A lysine flanked by a phenylalanine and an alanine stood out at this site on a WKF domain-containing protein from Ditrysia, offering a binder both a positive charge and a long hydrocarbon stem to lean on. All the structures and outcomes described here were predicted by computer, and none was tested at the bench.

The target, possibly a single domain of that protein, had this sequence: MMRHLRGRKRRRSHFQNKQRTKKGKKSIRQMKREKFLQRQAEEQAAAKDQLKSQCLSYLSQWKHDKQNWKFMKAKQVWLYKNKFSSTLLPDASWPLLLEYFESAKGNIRNMLLEDAHKVIKKMDEWTEAQSGKDKKEEEAEDSDTEESNKPDSTSYKRARDLIQCLEE

The starting design was a 65-residue minibinder: MTLRQFADKVLAEYADPFMSNEQLAREVTRHYLAENGGASRDEVFRSAYRMMREDAEANPGLAAQ

Predicted starting complex, target first:
């Protein structure tokens, strides 16, 4: 991805024009700032990956290495928070998380069902808006927000799975 | 809204996977007092901490061990 201000890709050794080359004259202060910002971004990305990895490991240990597993509220909260994200919780991990949630007891079951029903409700409302729109064919304005209001397919599928597993 | 519901909402937004139960309870307490300035800090903290421990007892896994 292009960076914000230094947008000048270093480039062009084939540039022979009389143009001033700035190649050798970045200030030391500018170079230090660029290195600092780059390192900070790399550290933040690594920290996010580590959080994800530890929470997915927590889930895997629960299933496959119970001797070394213990309940950790903060990790359960992370899994709950990201249950609908295919980026943070990959589809390959979802069946295991669903099994984990099915085993859970306490208020988290109510929270999971509540979140799932909200997704289903949003899909129903989006579907109704599409029906009314066809029937009346009036508001072109509504069309520019239609896709943004529709729950994505991952969220919808996972919400259906939660309801099926937790509602008895 | 009960304190349990409030705690769950706060933690869903602000918890970090590395936080201990004590840190989680502190986070809940801090946000609760910001909205309920007359509440006792010690009472809110004890209640939030108890909730963290109750969740550990209620959850699957090593409860039988």

From the binder's first helix, Asp8 hydrogen-bonded to target Asn107 and lay against Met111, while Ala12 met target Tyr80. In the following loop, Pro17 nestled among the target's Leu51, Cys55 and Trp78, and Phe18 covered its Gln50, Leu51 and Gln54. Leu24, on the second helix, rested on target Lys73 and Ala74. The third helix ran past target Phe71, with Asp55 forming a salt bridge to Lys73, and the binder's tail reached target Trp69 and Lys70. Each round made one swap in the best design so far, the parent.

The first round tried R4S, which ranked far worse than the starting design. Arg4, in the binder's first helix, had only grazed target Asn107, yet with serine there the binder could not be placed with confidence. So slight a contact did not explain so large a loss.

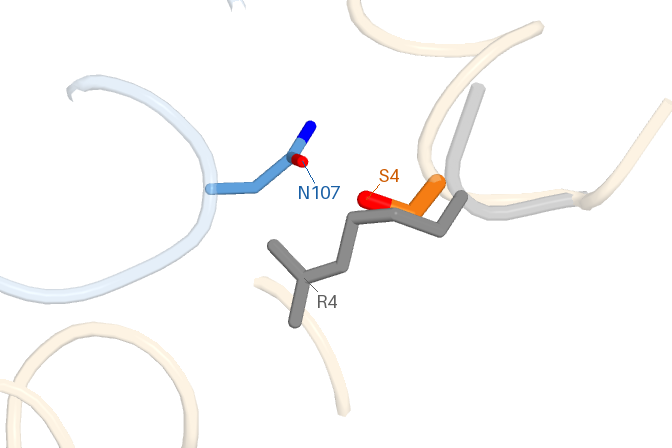
R4S laid onto the parent's pose, with the old side chain in gray, the new one in orange and target Asn107 in blue. The close-ups each come from a single predicted structure, whose polar contacts are dashed; the text follows the consensus of the predictions, so the two can differ.

D55Y, in the third helix, was expected to hurt badly. The aspartate had lain against target Phe71 and Lys73 and paired with the lysine's charge, whereas the tyrosine variant had no reliable pose. Removing the salt bridge and forcing a bulky ring into the same space probably both counted against it.

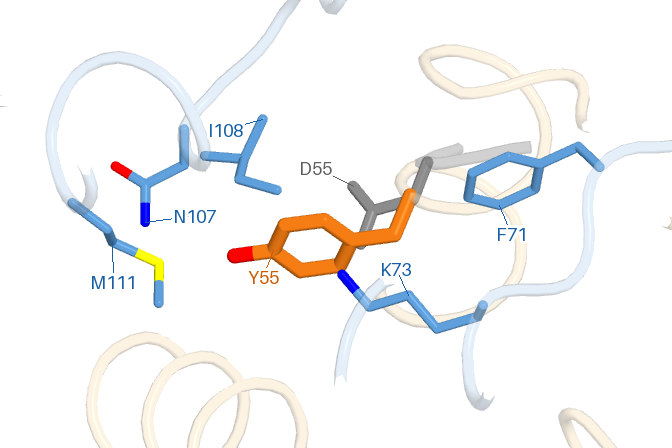
D55Y laid onto the parent's pose, with target Phe71, Lys73, Asn107, Ile108 and Met111.

With G37P the design ranked about the same, and the parent was retained. Neither glycine nor proline at this binder loop position kept up any contact with the target. Binder Leu62 came away from target Trp69, apparently at little cost.

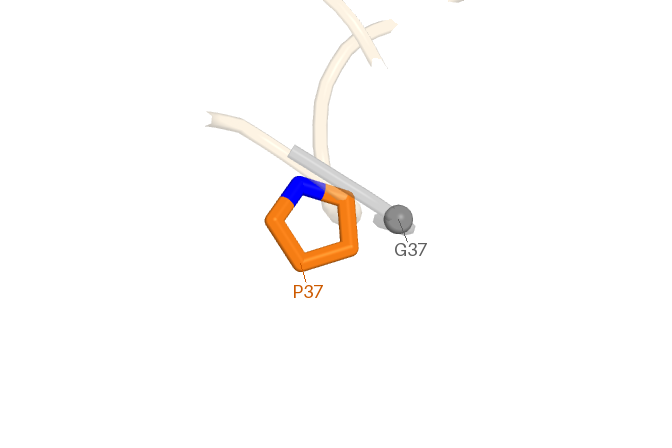
G37P, with no target residue close enough to draw.

Round four tried R4G, and it ranked worse. Arginine's glancing contact with target Asn107 again gave way to an uncertain placement. Glycine tends to loosen helices, but serine had fared worse still, so the loss of arginine itself seemed the likelier cause.

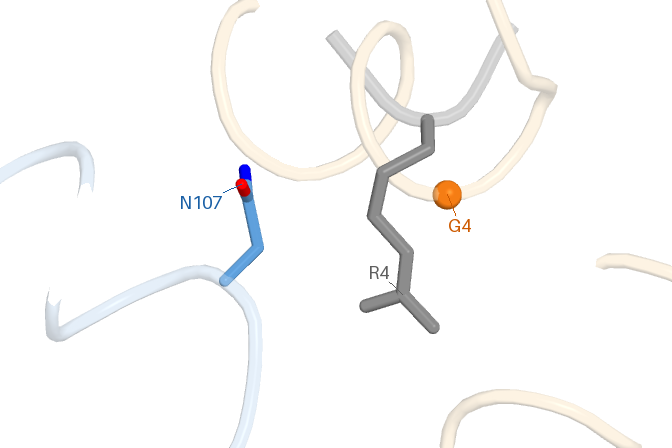
R4G beside target Asn107.

Next came D16W, which ranked far worse. Asp16 sat in the loop after the binder's first helix, just brushing target Leu51 and Ala74, and no dependable complex emerged with tryptophan. The large indole may have found no room there, or the loop may have relied on aspartate for its shape.

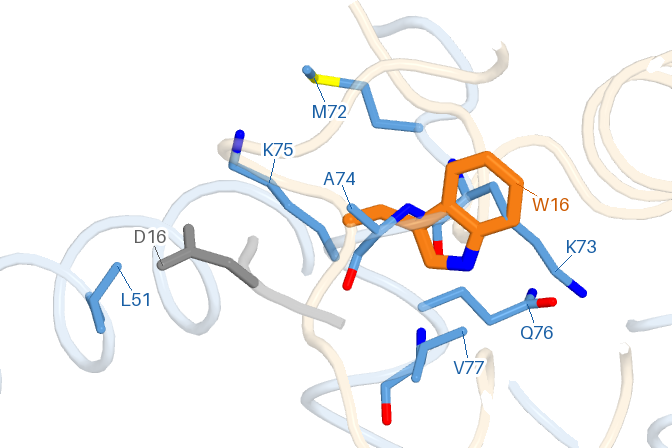
D16W laid onto the parent's pose, with target Leu51 and the stretch from Met72 to Val77.

Q65E, at the binder's C-terminus, was expected to help, and this variant became the parent. Glutamine had skimmed target Gln67, while glutamate found no lasting partner. Elsewhere, binder Asp55, Ala56 and Leu62 lost their packing against target Lys73, Phe71 and Trp69, respectively. The contacts therefore did not account for the gain, although extra negative charge might have suited a target so rich in lysine and arginine.

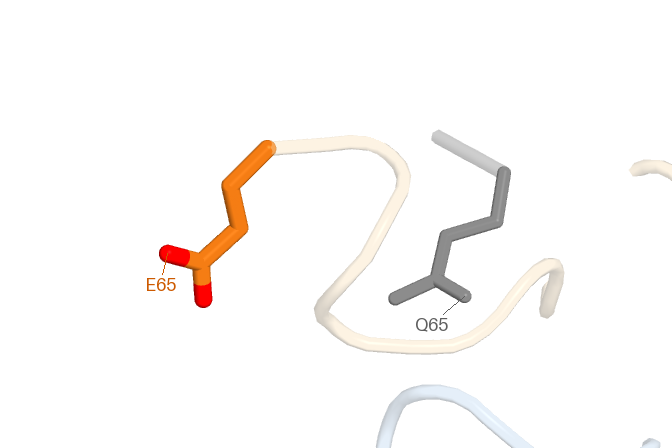
Q65E, with the old binder laid onto the new pose and no target residue near enough to draw.

In round seven, P17D ranked far worse than that parent. The binder's proline had fitted its ring against target Leu51, Cys55 and Trp78, and the aspartate variant could not be docked convincingly. A carboxylate is costly to strip of water against such a nonpolar patch, and the loop probably missed proline's rigidity as well.

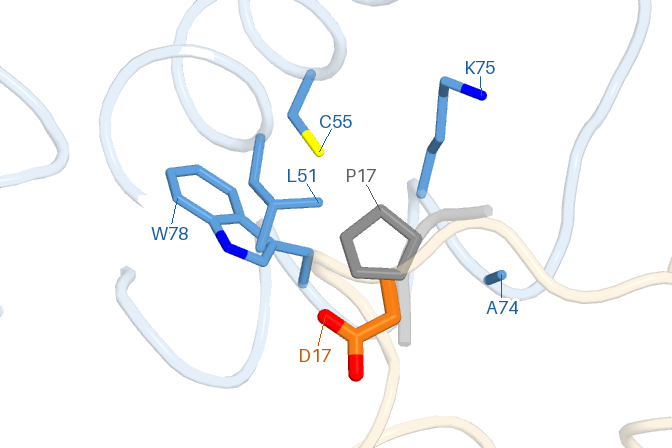
P17D laid onto the parent's pose, among target Leu51, Cys55, Ala74, Lys75 and Trp78.

The first-helix swap E13Q was expected to hurt. Glutamate and glutamine both made only marginal contact with target Lys81, and binder Leu62 picked up a contact with target Trp62. Since the two side chains are nearly the same size, a weaker electrostatic pull toward the lysine was a plausible explanation.

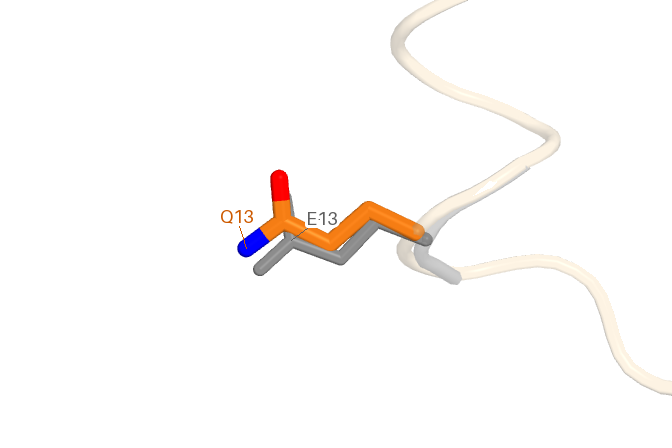
E13Q, with no target residue within drawing distance.

F18D ranked far better and was carried forward alongside Q65E. The phenylalanine in the binder's loop had spread over target Gln50, Leu51 and Gln54, of which aspartate kept only Leu51. Other parts of the interface adjusted, however. Binder Leu11 moved from target Lys73 to Val77, binder Asp55 and Ala56 regained their packing on Lys73 and Phe71, and binder Arg4 no longer held its positive charge close to Lys73. The benefit may have come from this better seating, together with the added negative charge.

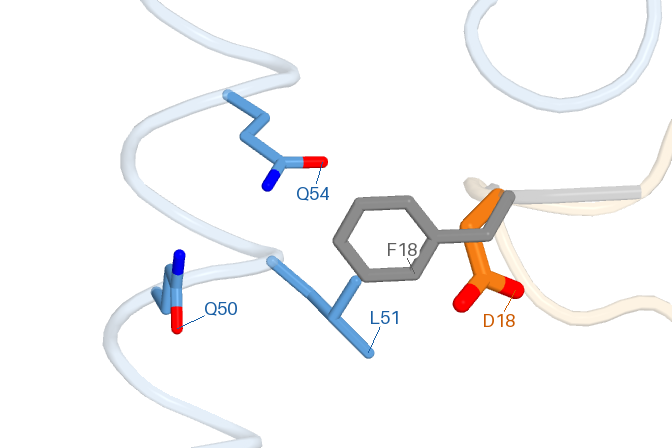
F18D with target Gln50, Leu51 and Gln54.

Round ten brought R4Y, which ranked worse. Tyrosine did not maintain even the faint contact that arginine had made with target Asn107. Small and aromatic replacements had now all lost ground, suggesting that Arg4 did something its target contacts did not reveal, perhaps supporting the binder's own fold.

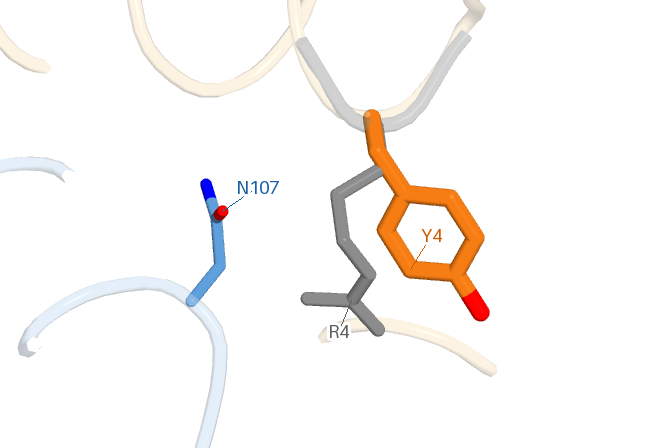
R4Y near target Asn107.

D18S was expected to hurt. Serine gave up the binder aspartate's contact with target Leu51, and binder Ala12 parted from target Tyr80. Simply being rid of phenylalanine thus seemed insufficient to explain the earlier gain, and aspartate's charge or shape probably contributed in its own right.

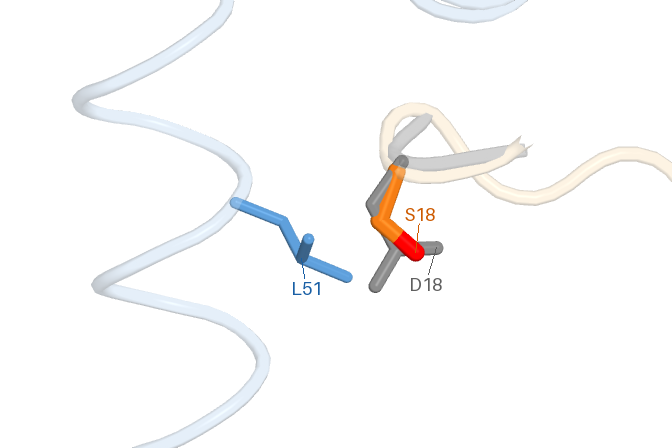
D18S next to target Leu51.

The design carrying D8P ranked far worse. Proline still lay against target Met111, but the aspartate's hydrogen bond to target Asn107 was gone, as was the contact between binder Ala12 and target Tyr80. Proline has neither a polar side chain nor a backbone amide hydrogen, so it likely disturbed the first helix while removing one of its anchors.

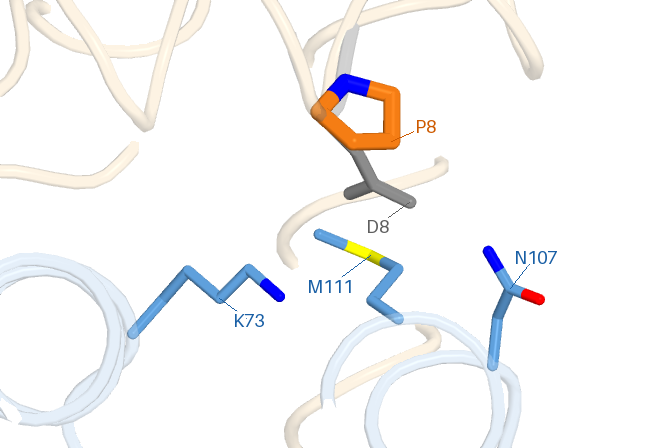
D8P with target Lys73, Asn107 and Met111.

Round thirteen tried D18G, a swap expected to hurt severely. With no side chain, this binder position lost hold of target Leu51, and neighbouring Pro17 lost its backbone hydrogen bond to target Lys75. Glycine probably added unwanted flexibility to the loss of the carboxylate, which would explain why it cost more than serine.

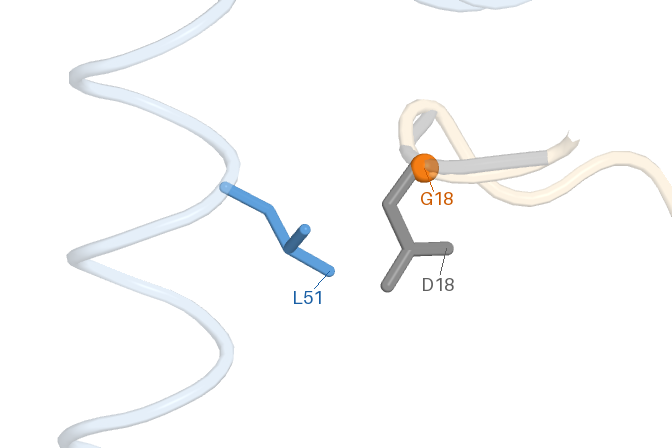
D18G beside target Leu51.

G61E, in the binder's tail, ranked worse. Glycine had only just reached target Trp62, whereas glutamate settled against target Trp69. Neither the new contact nor the extra negative charge was enough, possibly because the tail needed a backbone turn that glycine makes more easily.

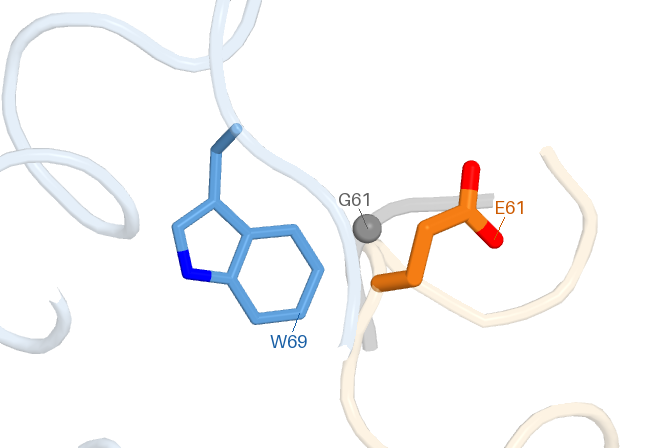
G61E with target Trp69.

On the second helix, L24F was expected to hurt. Phenylalanine kept leucine's contacts with target Lys73 and Ala74 and added Val77, while binder Lys9 gained target Tyr80 and Met111. In exchange, binder Leu11, Ala12 and Asp18 came off target Val77, Tyr80 and Leu51, respectively, and binder Arg4 was again near the like charge of Lys73. The larger ring appeared to win its extra contact by unseating its neighbours.

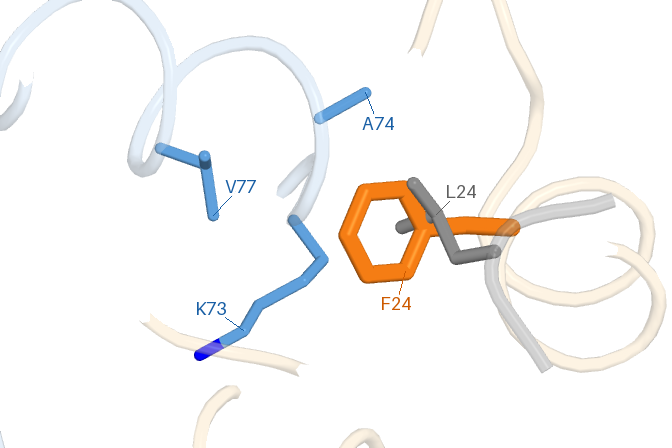
L24F with target Lys73, Ala74 and Val77.

A56E ranked better and joined Q65E and F18D in the parent. Like the alanine before it, this third-helix glutamate lay against target Phe71, and binder Leu62 now reached target Lys66. Glutamate sits comfortably in helices, and its methylenes could plausibly cover the aromatic ring while its carboxylate added charge complementary to the basic target.

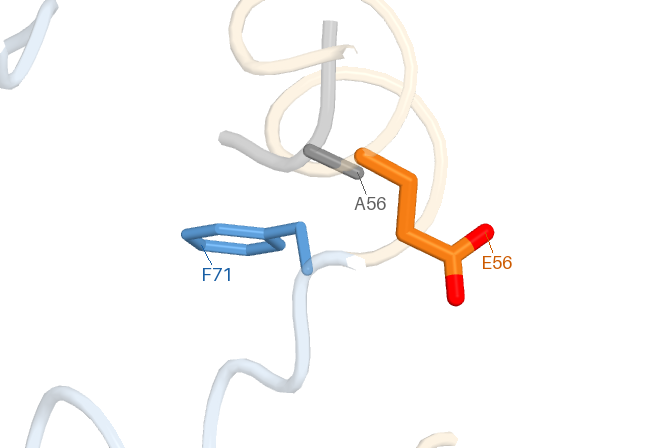
A56E beside target Phe71.

Shortening that side chain with E56D left the design ranking far worse. Aspartate scarcely reached target Phe71, the binder shifted on the target, and binder Leu62 lost target Lys66. Because the charge was unchanged, the result pointed to reach, or to aspartate's poorer fit in a helix.

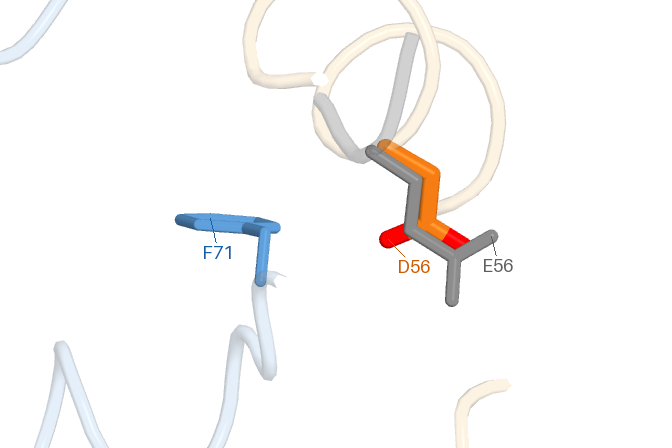
E56D beside target Phe71.

Round eighteen tried L24A, which was expected to hurt greatly. Alanine fell short of target Lys73 and Ala74, where leucine had rested, and the binder slid into a different pose. Its Leu11 met target Lys73, and its Ala12 and Asn21 made backbone-mediated hydrogen bonds with target Lys81 and Phe71. Meanwhile binder Asp8 lost its hydrogen bond to target Asn107, and binder Ala12 and Asp18 left target Tyr80 and Leu51. Taken with L24F, this suggested that leucine acted as a spacer of just the size the site could accommodate.

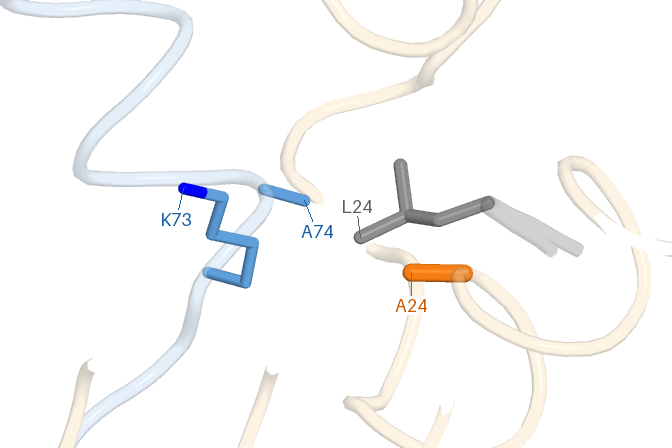
L24A with target Lys73 and Ala74.

The best design overall came from round sixteen and combined F18D, A56E and Q65E. It ranked far better than the start, and its interface was predicted with confidence.

Its sequence was: MTLRQFADKVLAEYADPDMSNEQLAREVTRHYLAENGGASRDEVFRSAYRMMREDEEANPGLAAE

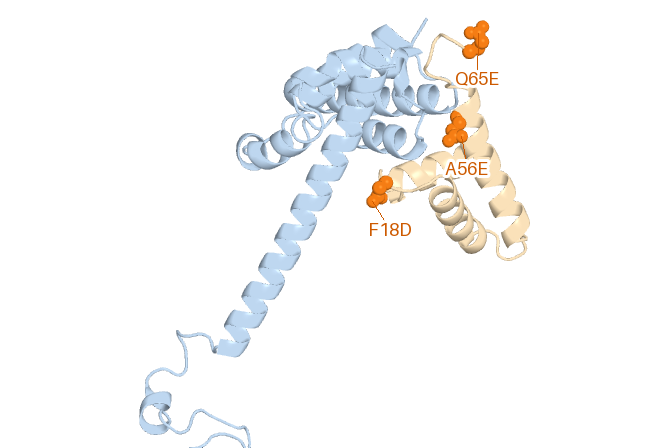
The whole final complex, with the target in pale blue, the binder in pale orange and the changed side chains Asp18, Glu56 and Glu65 as orange spheres.

The predictions favored a binder that met target Lys73 with acids and closely fitted nonpolar groups. In the final model, binder Asp8 and Asp55 both formed salt bridges to that lysine, Asp8 also hydrogen-bonded to target Asn107, and the medium-sized Leu24 lay over Lys73 and Ala74. Binder Ala12 sat against target Tyr80. The binder's first loop did best with proline at 17, facing target Leu51, Cys55 and Trp78, and an aspartate on either side, while position 56 preferred a glutamate long enough to reach target Phe71. Binder Arg4, Glu13, Gly61 and Glu65 were also favored despite making little direct contact.

Negative charge was expected to help only where the side chain also suited its surroundings. The changes to avoid in the binder were an acid at 17 or 61, a shorter acid at 56, bulky aromatics at 16, 18, 24 or 55, undersized residues at 18 or 24, and proline in place of Asp8.